# A nanobody against an Asp23/Gls24 family stress protein

A phenylalanine on a β-strand is the lone aromatic side chain of this binding site, set among aliphatic and acidic neighbors. It belongs to the target, an Asp23/Gls24 family envelope stress response protein from *Corynebacterium lizhenjunii*.

Target sequence: MRLSPETAHLVRDAVLSVPGVAELHGGSFGEVALLFPGQRVTGLRPVSARDDSHLEVHVTVAFDPTGGSQAPNLQELAADVQRAAAQACPELERVDVIIADLKETS

Starting nanobody: QVQLVESGGGLVQAGGSLRLSCAASGIVDSIKFIGWYRQAPGKERELVAGIFIRSGNIYYADSVKGRFTISRDNAKNTVYLQMNSLKPEDTAVYYCAALALDYSLQLYWGQGTQVTVSS

The predicted pose of the binder on its target:
């Protein structure tokens, strides 16, 4: 199974719509992306070079430190990202969410 | 995992100054936010100042702006809170806190250091 550029953008947009996701994260050196002729989709990386159905999704999470003494519920956020990606692309068999960084809420 | 150890608290007269230190150890590269919270008797723990590691952006509570300065020494994995023009209302236990993106995905806390400002 291979992701099309159109479906990859649908997955990206669905992930960006999850509350608490600030952005897709391209890795420390920009190495996390799906590459297509003339375009790329940052933050999405198939685990296998031959099959896109097991997809890593790398995100930056928004954190509000004034929201009391408790950490954000990152496990719930990761589950919401998995669900959003799977709804955008039902052909995905597995989605691994990597929380790569934190950013202040705007 | 991360461990945080505060120091520098004490008793000071109003208008005085103190400098708090927070030494971080363990998987310190996983820290993405580090800052200071305080808790006065009978009150909830509140954010005082914090640093987002990636951006370097600094937050201050309105009640301490212009009086407190947070800073970081990367070589020592230590965060400081310089507290100037102290008021009795600043009396609290001050806690260092870090949000680390390790397997535990949690906010780590120090043991706290008492700051008491007498009038």
């Amino acid at each position: 199974m291979r992701l099309s550029p159109e479906t990859a953008h649908l997955v990206r947009d669905a992930v960006l719509s999850v509350p608490g996701v600030a952005e897709l994260h391209g890795g420390s050196f920009g190495e996390v992306a799906l590459l297509f002729p003339g375009q790329r989709v940052t933050g999405l990386r198939p685990v296998s070079a031959r099959d896109d159905s097991h997809l890593e999704v790398h995100v930056t999470v928004a954190f509000d430190p004034t929201g009391g003494s408790q950490a954000p519920n990152l496990q719930e956020l990761a589950a919401d990202v998995q669900r959003a990606a799977a709804q955008a692309c039902p052909e995905l068999e597995r989605v691994d969410v990597i929380i790569a960084d934190l950013k202040e809420t705007s | 995992q991360v461990q945080l150890v505060e120091s520098g608290g004490g008793l000071v007269q109003a208008g005085g100054s103190l400098r708090l230190s927070c030494a971080a150890s363990g998987i310190v590269d996983s820290i993405k936010f580090i800052g200071w919270y305080r808790q006065a008797p009978g009150k909830e723990r509140e954010l005082v100042a914090g640093i987002f590691i990636r951006s370097g952006n600094i937050y201050y509570a309105d009640s301490v702006k212009g009086r407190f300065t947070i800073s970081r020494d990367n070589a020592k994995n230590t965060v400081y809170l310089q507290m100037n023009s102290l008021k009795p209302e600043d009396t609290a236990v001050y806690y260092c806190a870090a949000l680390a993106l390790d397997y535990s995905l949690q906010l780590y806390w120090g043991q706290g250091t008492q700051v008491t400002v007498s009038s």

Every structure here comes from a model, and every effect on binding is a prediction drawn from those modelled interfaces, not a measurement. Numbering runs sequentially along each chain, without an antibody scheme.

At the start, the binder's Phe33 (CDR1), Phe52 (CDR2) and Leu99 (CDR3) gather around that phenylalanine, the target's Phe63. From CDR2, Arg54 forms salt bridges with the target's Glu23 and Asp101, and Asn57 hydrogen-bonds to its Glu104. The binder's framework lies against the target's Pro65, Thr66 and Ser69. Each step swaps binder residues in the incumbent, the best design so far, and is judged against it.

## Step 1: L99M

The calculation favors L99M, which becomes the incumbent. The binder's Leu99 rests against the target's Phe63 and Leu102; methionine keeps both and also reaches Leu74. Its longer, flexible chain probably covers more of this hydrophobic patch.

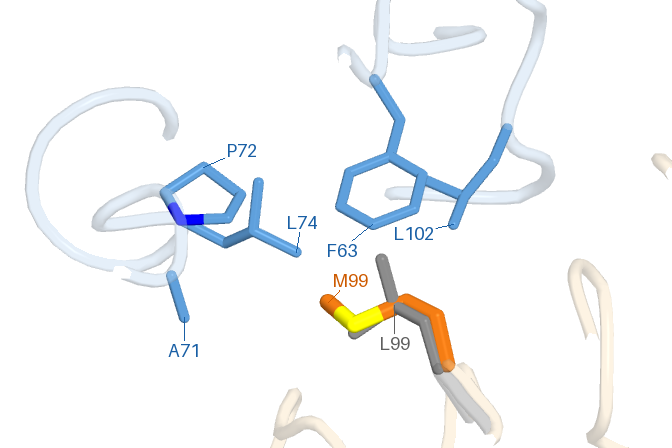
L99M beside Phe63, Leu74 and Leu102, with the old side chain gray, the new one orange and target residues blue. Dashes in these pictures mark polar contacts in a single prediction; the text follows the consensus of the predictions, so the two can differ.

## Step 2: S30G, S55V, M99I

S30G, S55V and M99I are together disfavored. Position 30 in CDR1 makes no lasting contact either way. In CDR2, valine lacks the hydroxyl with which Ser55 hydrogen-bonds to the target's Glu104. The binder's Ile99 keeps the target's Leu102 but trades Phe63 and Leu74 for Pro72. Several losses coincide, so no single swap takes the blame.

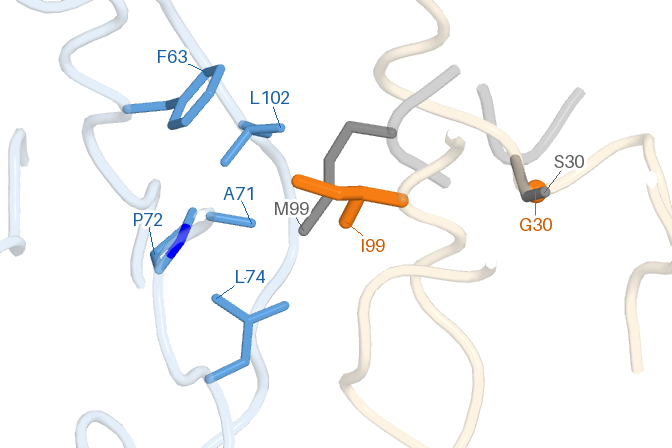
M99I and S30G, with the target's Phe63, Pro72, Leu74 and Leu102.

## Step 3: K32N, M99I, L101N

The calculation strongly disfavors K32N, M99I and L101N. The pose shifts, and position 99 retains only the target's Leu74. Lys32 in CDR1 and Leu101 in CDR3 both lean on the target's Leu102, whereas the asparagines merely graze the strand around Ile98. Short polar side chains may cover this largely nonpolar surface poorly.

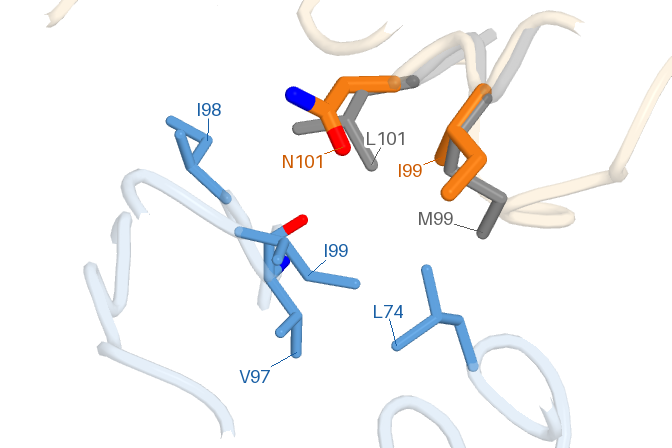
L101N and M99I near the target's Leu74, Val97, Ile98 and Ile99, with the old binder laid onto the new pose.

## Step 4: S55T, M99I, Y103R

S55T, M99I and Y103R are favored, and all three enter the incumbent. In CDR3, Tyr103 has no steady partner, but arginine forms a salt bridge with the target's Glu56. The binder's Ile99 now meets the target's Phe63, Pro72 and Leu102, while Thr55 only brushes Glu104.

The pose shifts too: the binder's Tyr37 gives up its hydrogen bond to the target's Pro65 backbone and settles on Ala71, and framework Glu44 hydrogen-bonds to the target's Gln70. The new charge pair is a plausible source of the gain, though it is not isolated. M99I has now appeared with both outcomes, so its context seems to matter.

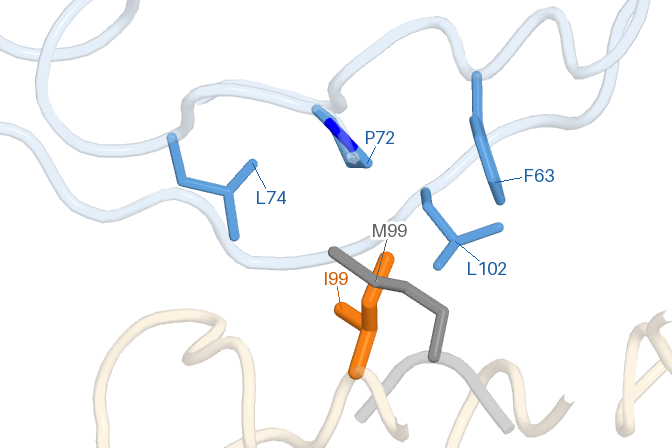
M99I among the target's Phe63, Pro72, Leu74 and Leu102.

## Step 5: F33M, S104E, L105V

F33M, S104E and L105V are heavily disfavored. Met33 still touches the target's Phe63, so the visible damage is mainly in CDR3. There Ser104 and the main chain of Leu105 both hydrogen-bond to the backbone of the target's Ile99, fastening the loop to a strand. Both bonds vanish: the new glutamate finds no partner, and valine loses the target's Asp101 and Leu102 while picking up Leu74.

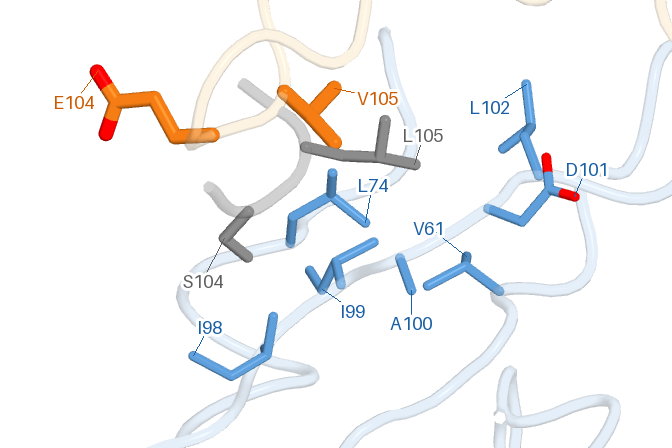
L105V and S104E by the target's Leu74 and the stretch from Ile98 to Leu102.

## Step 6: K32H, R54K, T55V

The calculation weighs heavily against K32H, R54K and T55V. His32 gains a hydrogen bond to the target's Asp101, but Lys54 touches that aspartate without the arginine's salt bridge. Val55 scarcely meets the target. The pose moves, and the framework lets go of the target's Ala71 and Gln70. One new hydrogen bond apparently cannot offset these losses.

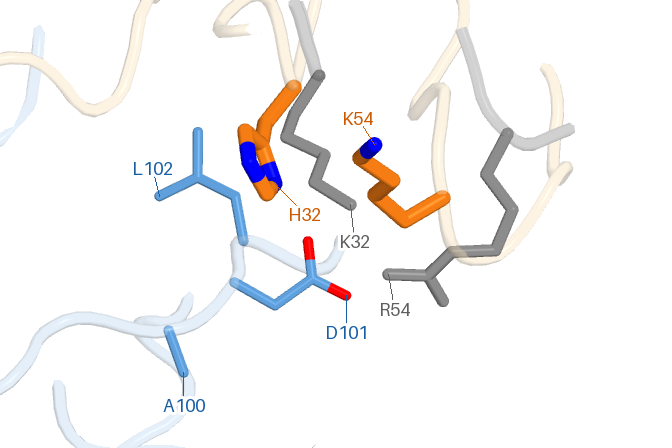
K32H and R54K next to the target's Ala100, Asp101 and Leu102.

## Step 7: Q106E

Q106E alone is strongly disfavored. Gln106 in CDR3 only skims the target's Leu74, and glutamate has no lasting contact. Elsewhere, the binder's Tyr37, Glu44 and Asn57 lose their links to the target's Ala71, Gln70 and Glu104. Added negative charge may suit this acid-bearing site badly, but the local contacts do not explain so large an effect.

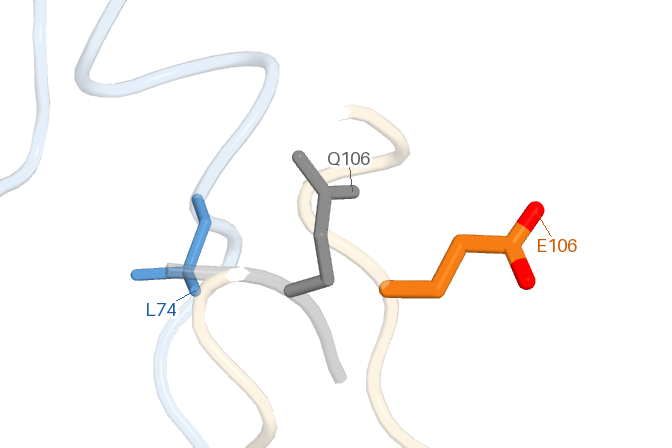
Q106E with the target's Leu74.

## Step 8: N57H, I99V, S104L

N57H, I99V and S104L are disfavored by a wide margin. Histidine stays against the target's Glu104 without Asn57's hydrogen bond. The smaller valine no longer reaches the target's Pro72, and leucine cannot reproduce Ser104's bond to the strand backbone. The framework slides back toward its earlier contacts. Each swap removes something, and their shares cannot be separated.

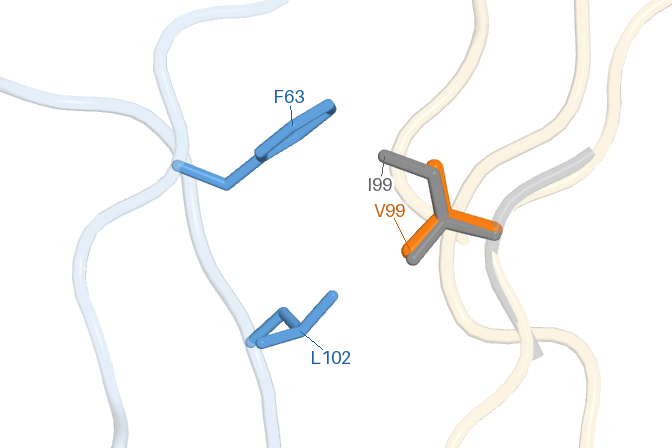
I99V beside the target's Phe63 and Leu102, with the old binder laid onto the new pose.

## Step 9: K32N, L101Y, Q106N

The calculation is about indifferent to K32N, L101Y and Q106N, so the incumbent stays. The binder docks differently. Asn32 leaves the target's Leu102 for Ile98 and Ile99, hydrogen-bonding to the latter's backbone. The binder's Tyr101 sits on the target's Ile98, where leucine met Ala100, and Asn106 grazes Gln75. A tie between different poses says little about these swaps in the incumbent's arrangement.

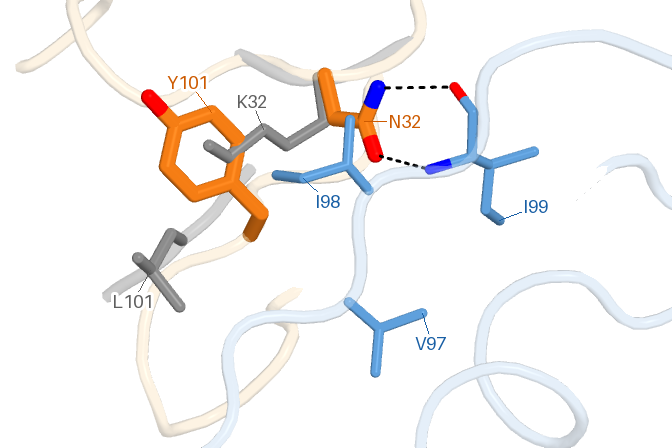
K32N and L101Y by the target's Val97, Ile98 and Ile99, with the old binder laid onto the new pose.

## Step 10: F52N, S104Y, L107I

F52N, S104Y and L107I are sharply disfavored, and no reliable pose emerges, so new contacts cannot be read. In the incumbent, Phe52 spans the target's Phe63, Pro65, Leu102 and Glu104, a surface asparagine is probably too small and polar to cover. Tyrosine also replaces the strand-bonding Ser104 with a bulky ring, while CDR3's Leu107 has only light contacts to lose.

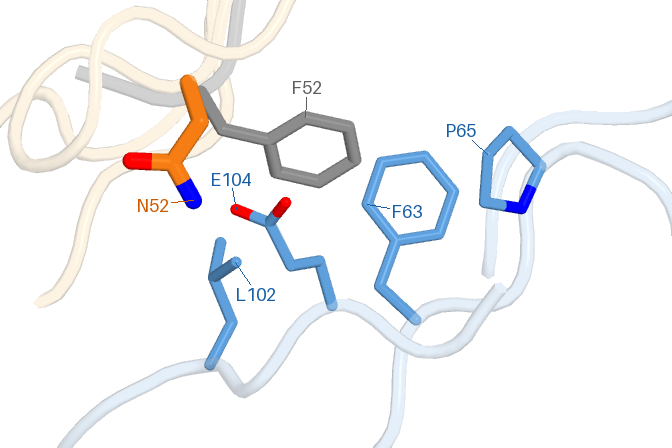
F52N with the target's Phe63, Pro65, Leu102 and Glu104, the variant laid onto the earlier design's pose.

## Step 11: L105V

On its own, L105V is strongly disfavored. Leucine lies along the target's Ile99, Asp101 and Leu102; valine touches only Leu74, the main-chain hydrogen bond breaks, and the pose shifts. A shorter side chain, branched close to the backbone, probably cannot seat the loop on the strand. This swap could account for much of step 5.

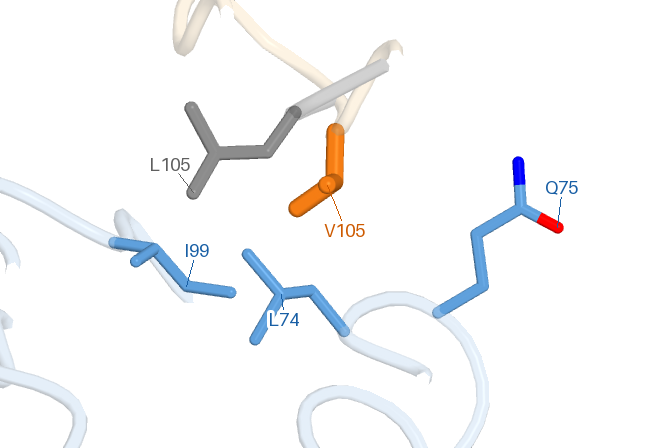
L105V near the target's Leu74, Gln75 and Ile99, with the old binder laid onto the new pose.

## Step 12: F52Y, R54S, L107R

The calculation disfavors F52Y, R54S and L107R. Each new residue makes a hydrogen bond to the target: Tyr52 to the Phe63 backbone, Ser54 to Asp101 and Arg107 to the Gly68 backbone. However, the pose shifts, position 52 stops packing against Phe63 and Leu102, and the Asp101 salt bridge is gone. These polar bonds seem a poor exchange for nonpolar cover and a charge pair.

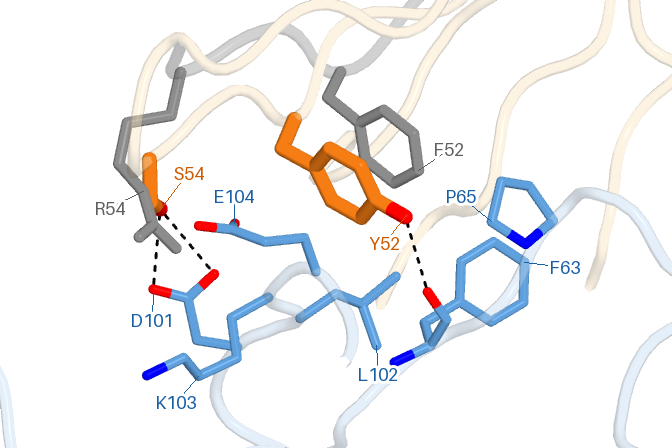
F52Y and R54S with the target's Phe63, Pro65, Asp101, Leu102 and Glu104.

## Step 13: L107M

L107M is strongly disfavored. Methionine sits more firmly on the target's Ala71 and Pro72 than leucine does, yet the binder's Ser104 and Leu105 both lose their hydrogen bonds to the target's Ile99. The closer fit here may pull CDR3 off the strand, a reminder to inspect the neighbors of any swap.

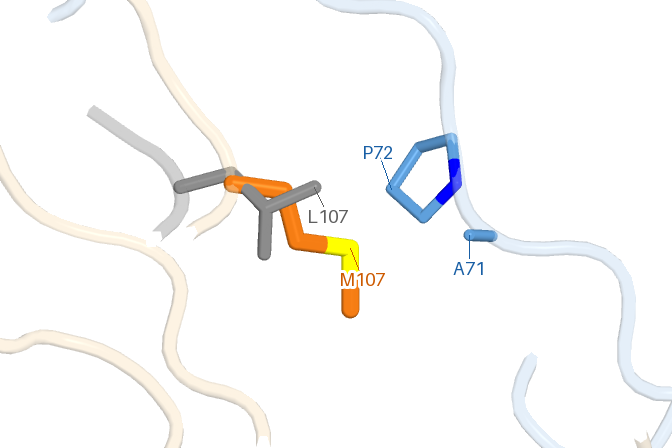
L107M against the target's Ala71 and Pro72.

## Step 14: V28T, D29S, R54K

The calculation favors V28T, D29S and R54K, and this design takes over as incumbent. CDR1 positions 28 and 29 have no steady contact before or after. Lys54 preserves the salt bridge to the target's Asp101, as it does not in step 6. The contacts leave the gain unexplained; removing Asp29's negative charge might help, but that is untested alone.

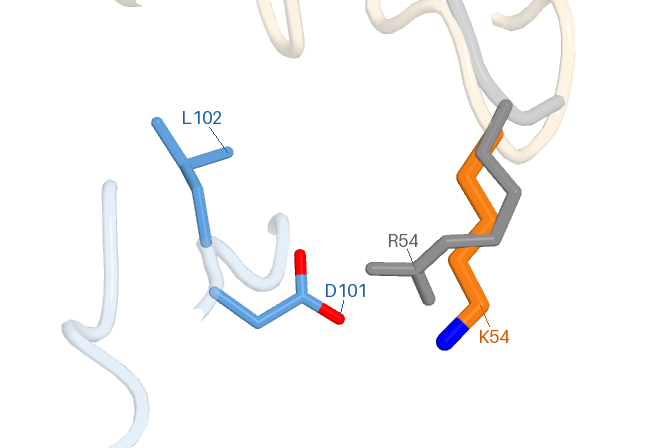
R54K beside the target's Asp101 and Leu102.

## Step 15: F33L, T55S, R103Y

F33L, T55S and R103Y are greatly disfavored. Leu33 still meets the target's Phe63, and Ser55 regains its hydrogen bond to Glu104. Tyr103 keeps arginine's contact with the target's Ile98 but cannot form the salt bridge to Glu56. This agrees with step 4 in suggesting that the charge pair matters, although losing the ring at position 33 may also contribute.

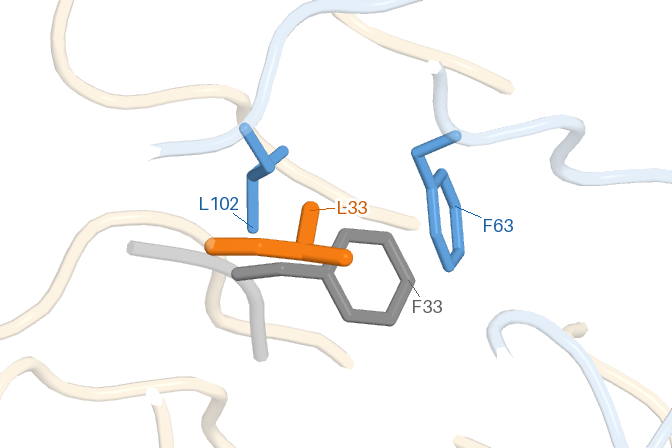
F33L near the target's Phe63 and Leu102.

## Step 16: I34M, L105V, L107M

The calculation comes down hard against I34M, L105V and L107M. Position 34 in CDR1 stays out of contact, and Met107 rests on the target's Ala71. Val105 touches the target's Leu74 and Ile99, but the strand hydrogen bonds from positions 104 and 105 are lost. Both CDR3 swaps are costly singly, and nothing here rescues them.

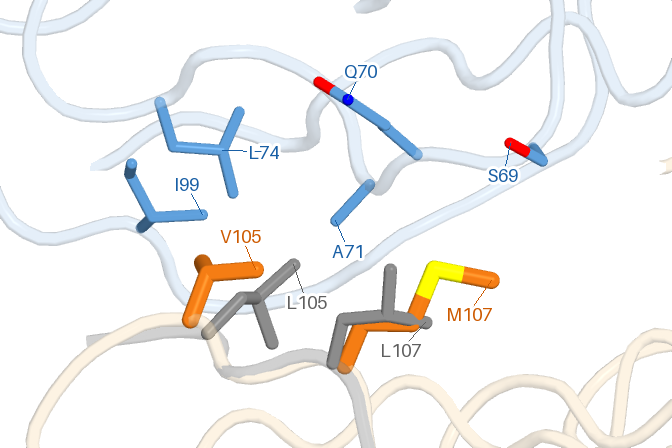
L105V and L107M with the target's Ala71, Leu74 and Ile99, the old binder laid onto the new pose.

## Step 17: K32N

K32N by itself is strongly disfavored, so the incumbent stands. Lys32 only brushes the target's Asp101 and Leu102, and asparagine actually sits closer against Leu102. However, the binder's Phe52 loses the target's Pro65 and Leu102, and Glu44 loses Gln70. Lysine may help indirectly in this pose, perhaps through its charge; step 9 tolerates asparagine with other swaps and a different docking.

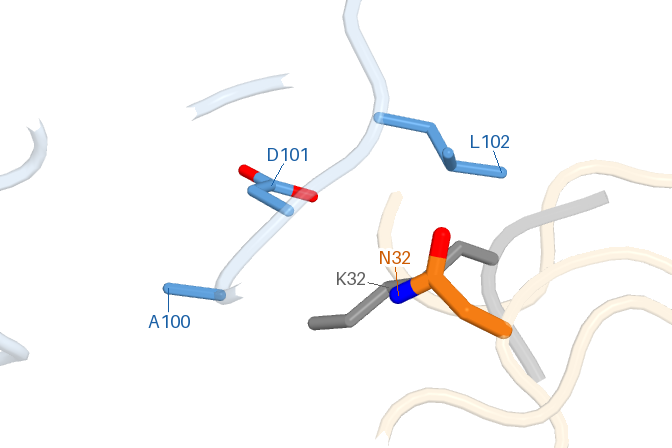
K32N next to the target's Ala100, Asp101 and Leu102.

## The resulting design

The best design overall comes from step 14 and carries V28T, D29S, R54K, S55T, L99I and Y103R. The calculation favors it greatly over the start, and its interface is predicted with confidence.

Final nanobody: QVQLVESGGGLVQAGGSLRLSCAASGITSSIKFIGWYRQAPGKERELVAGIFIKTGNIYYADSVKGRFTISRDNAKNTVYLQMNSLKPEDTAVYYCAAIALDRSLQLYWGQGTQVTVSS

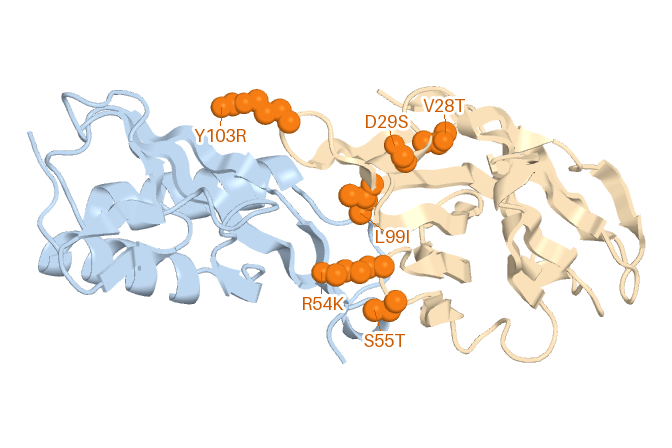
The whole final complex, with the target pale blue, the binder pale orange and side chains that differ from the start as orange spheres.

## What this target wants from a binder

The predictions favor hydrophobic cover over the target's Phe63, Pro65, Pro72 and Leu102, supplied by the binder's Phe33, Phe52 and an isoleucine or methionine at 99. They also favor CDR3 hydrogen-bonded to the backbone of the target's Ile99, through a small serine at 104 and the main chain of a leucine at 105. Of these preferences, Leu105 has the most direct support.

Around that core, the favored designs answer the target's acids: the binder's Arg103 pairs with Glu56, lysine or arginine at 54 with Asp101, and Asn57 hydrogen-bonds to Glu104. In the framework, Tyr37, Glu44, Leu47 and Trp109 hold the target's stretch from Pro65 to Ala71.

In this pose, the predictions argue against valine at 105, glutamate at 106, methionine at 107 and asparagine at 32, each costly alone. More broadly, they disfavor gaining a local contact at the expense of the strand hydrogen bonds, the salt bridges or the packing around the target's Phe63.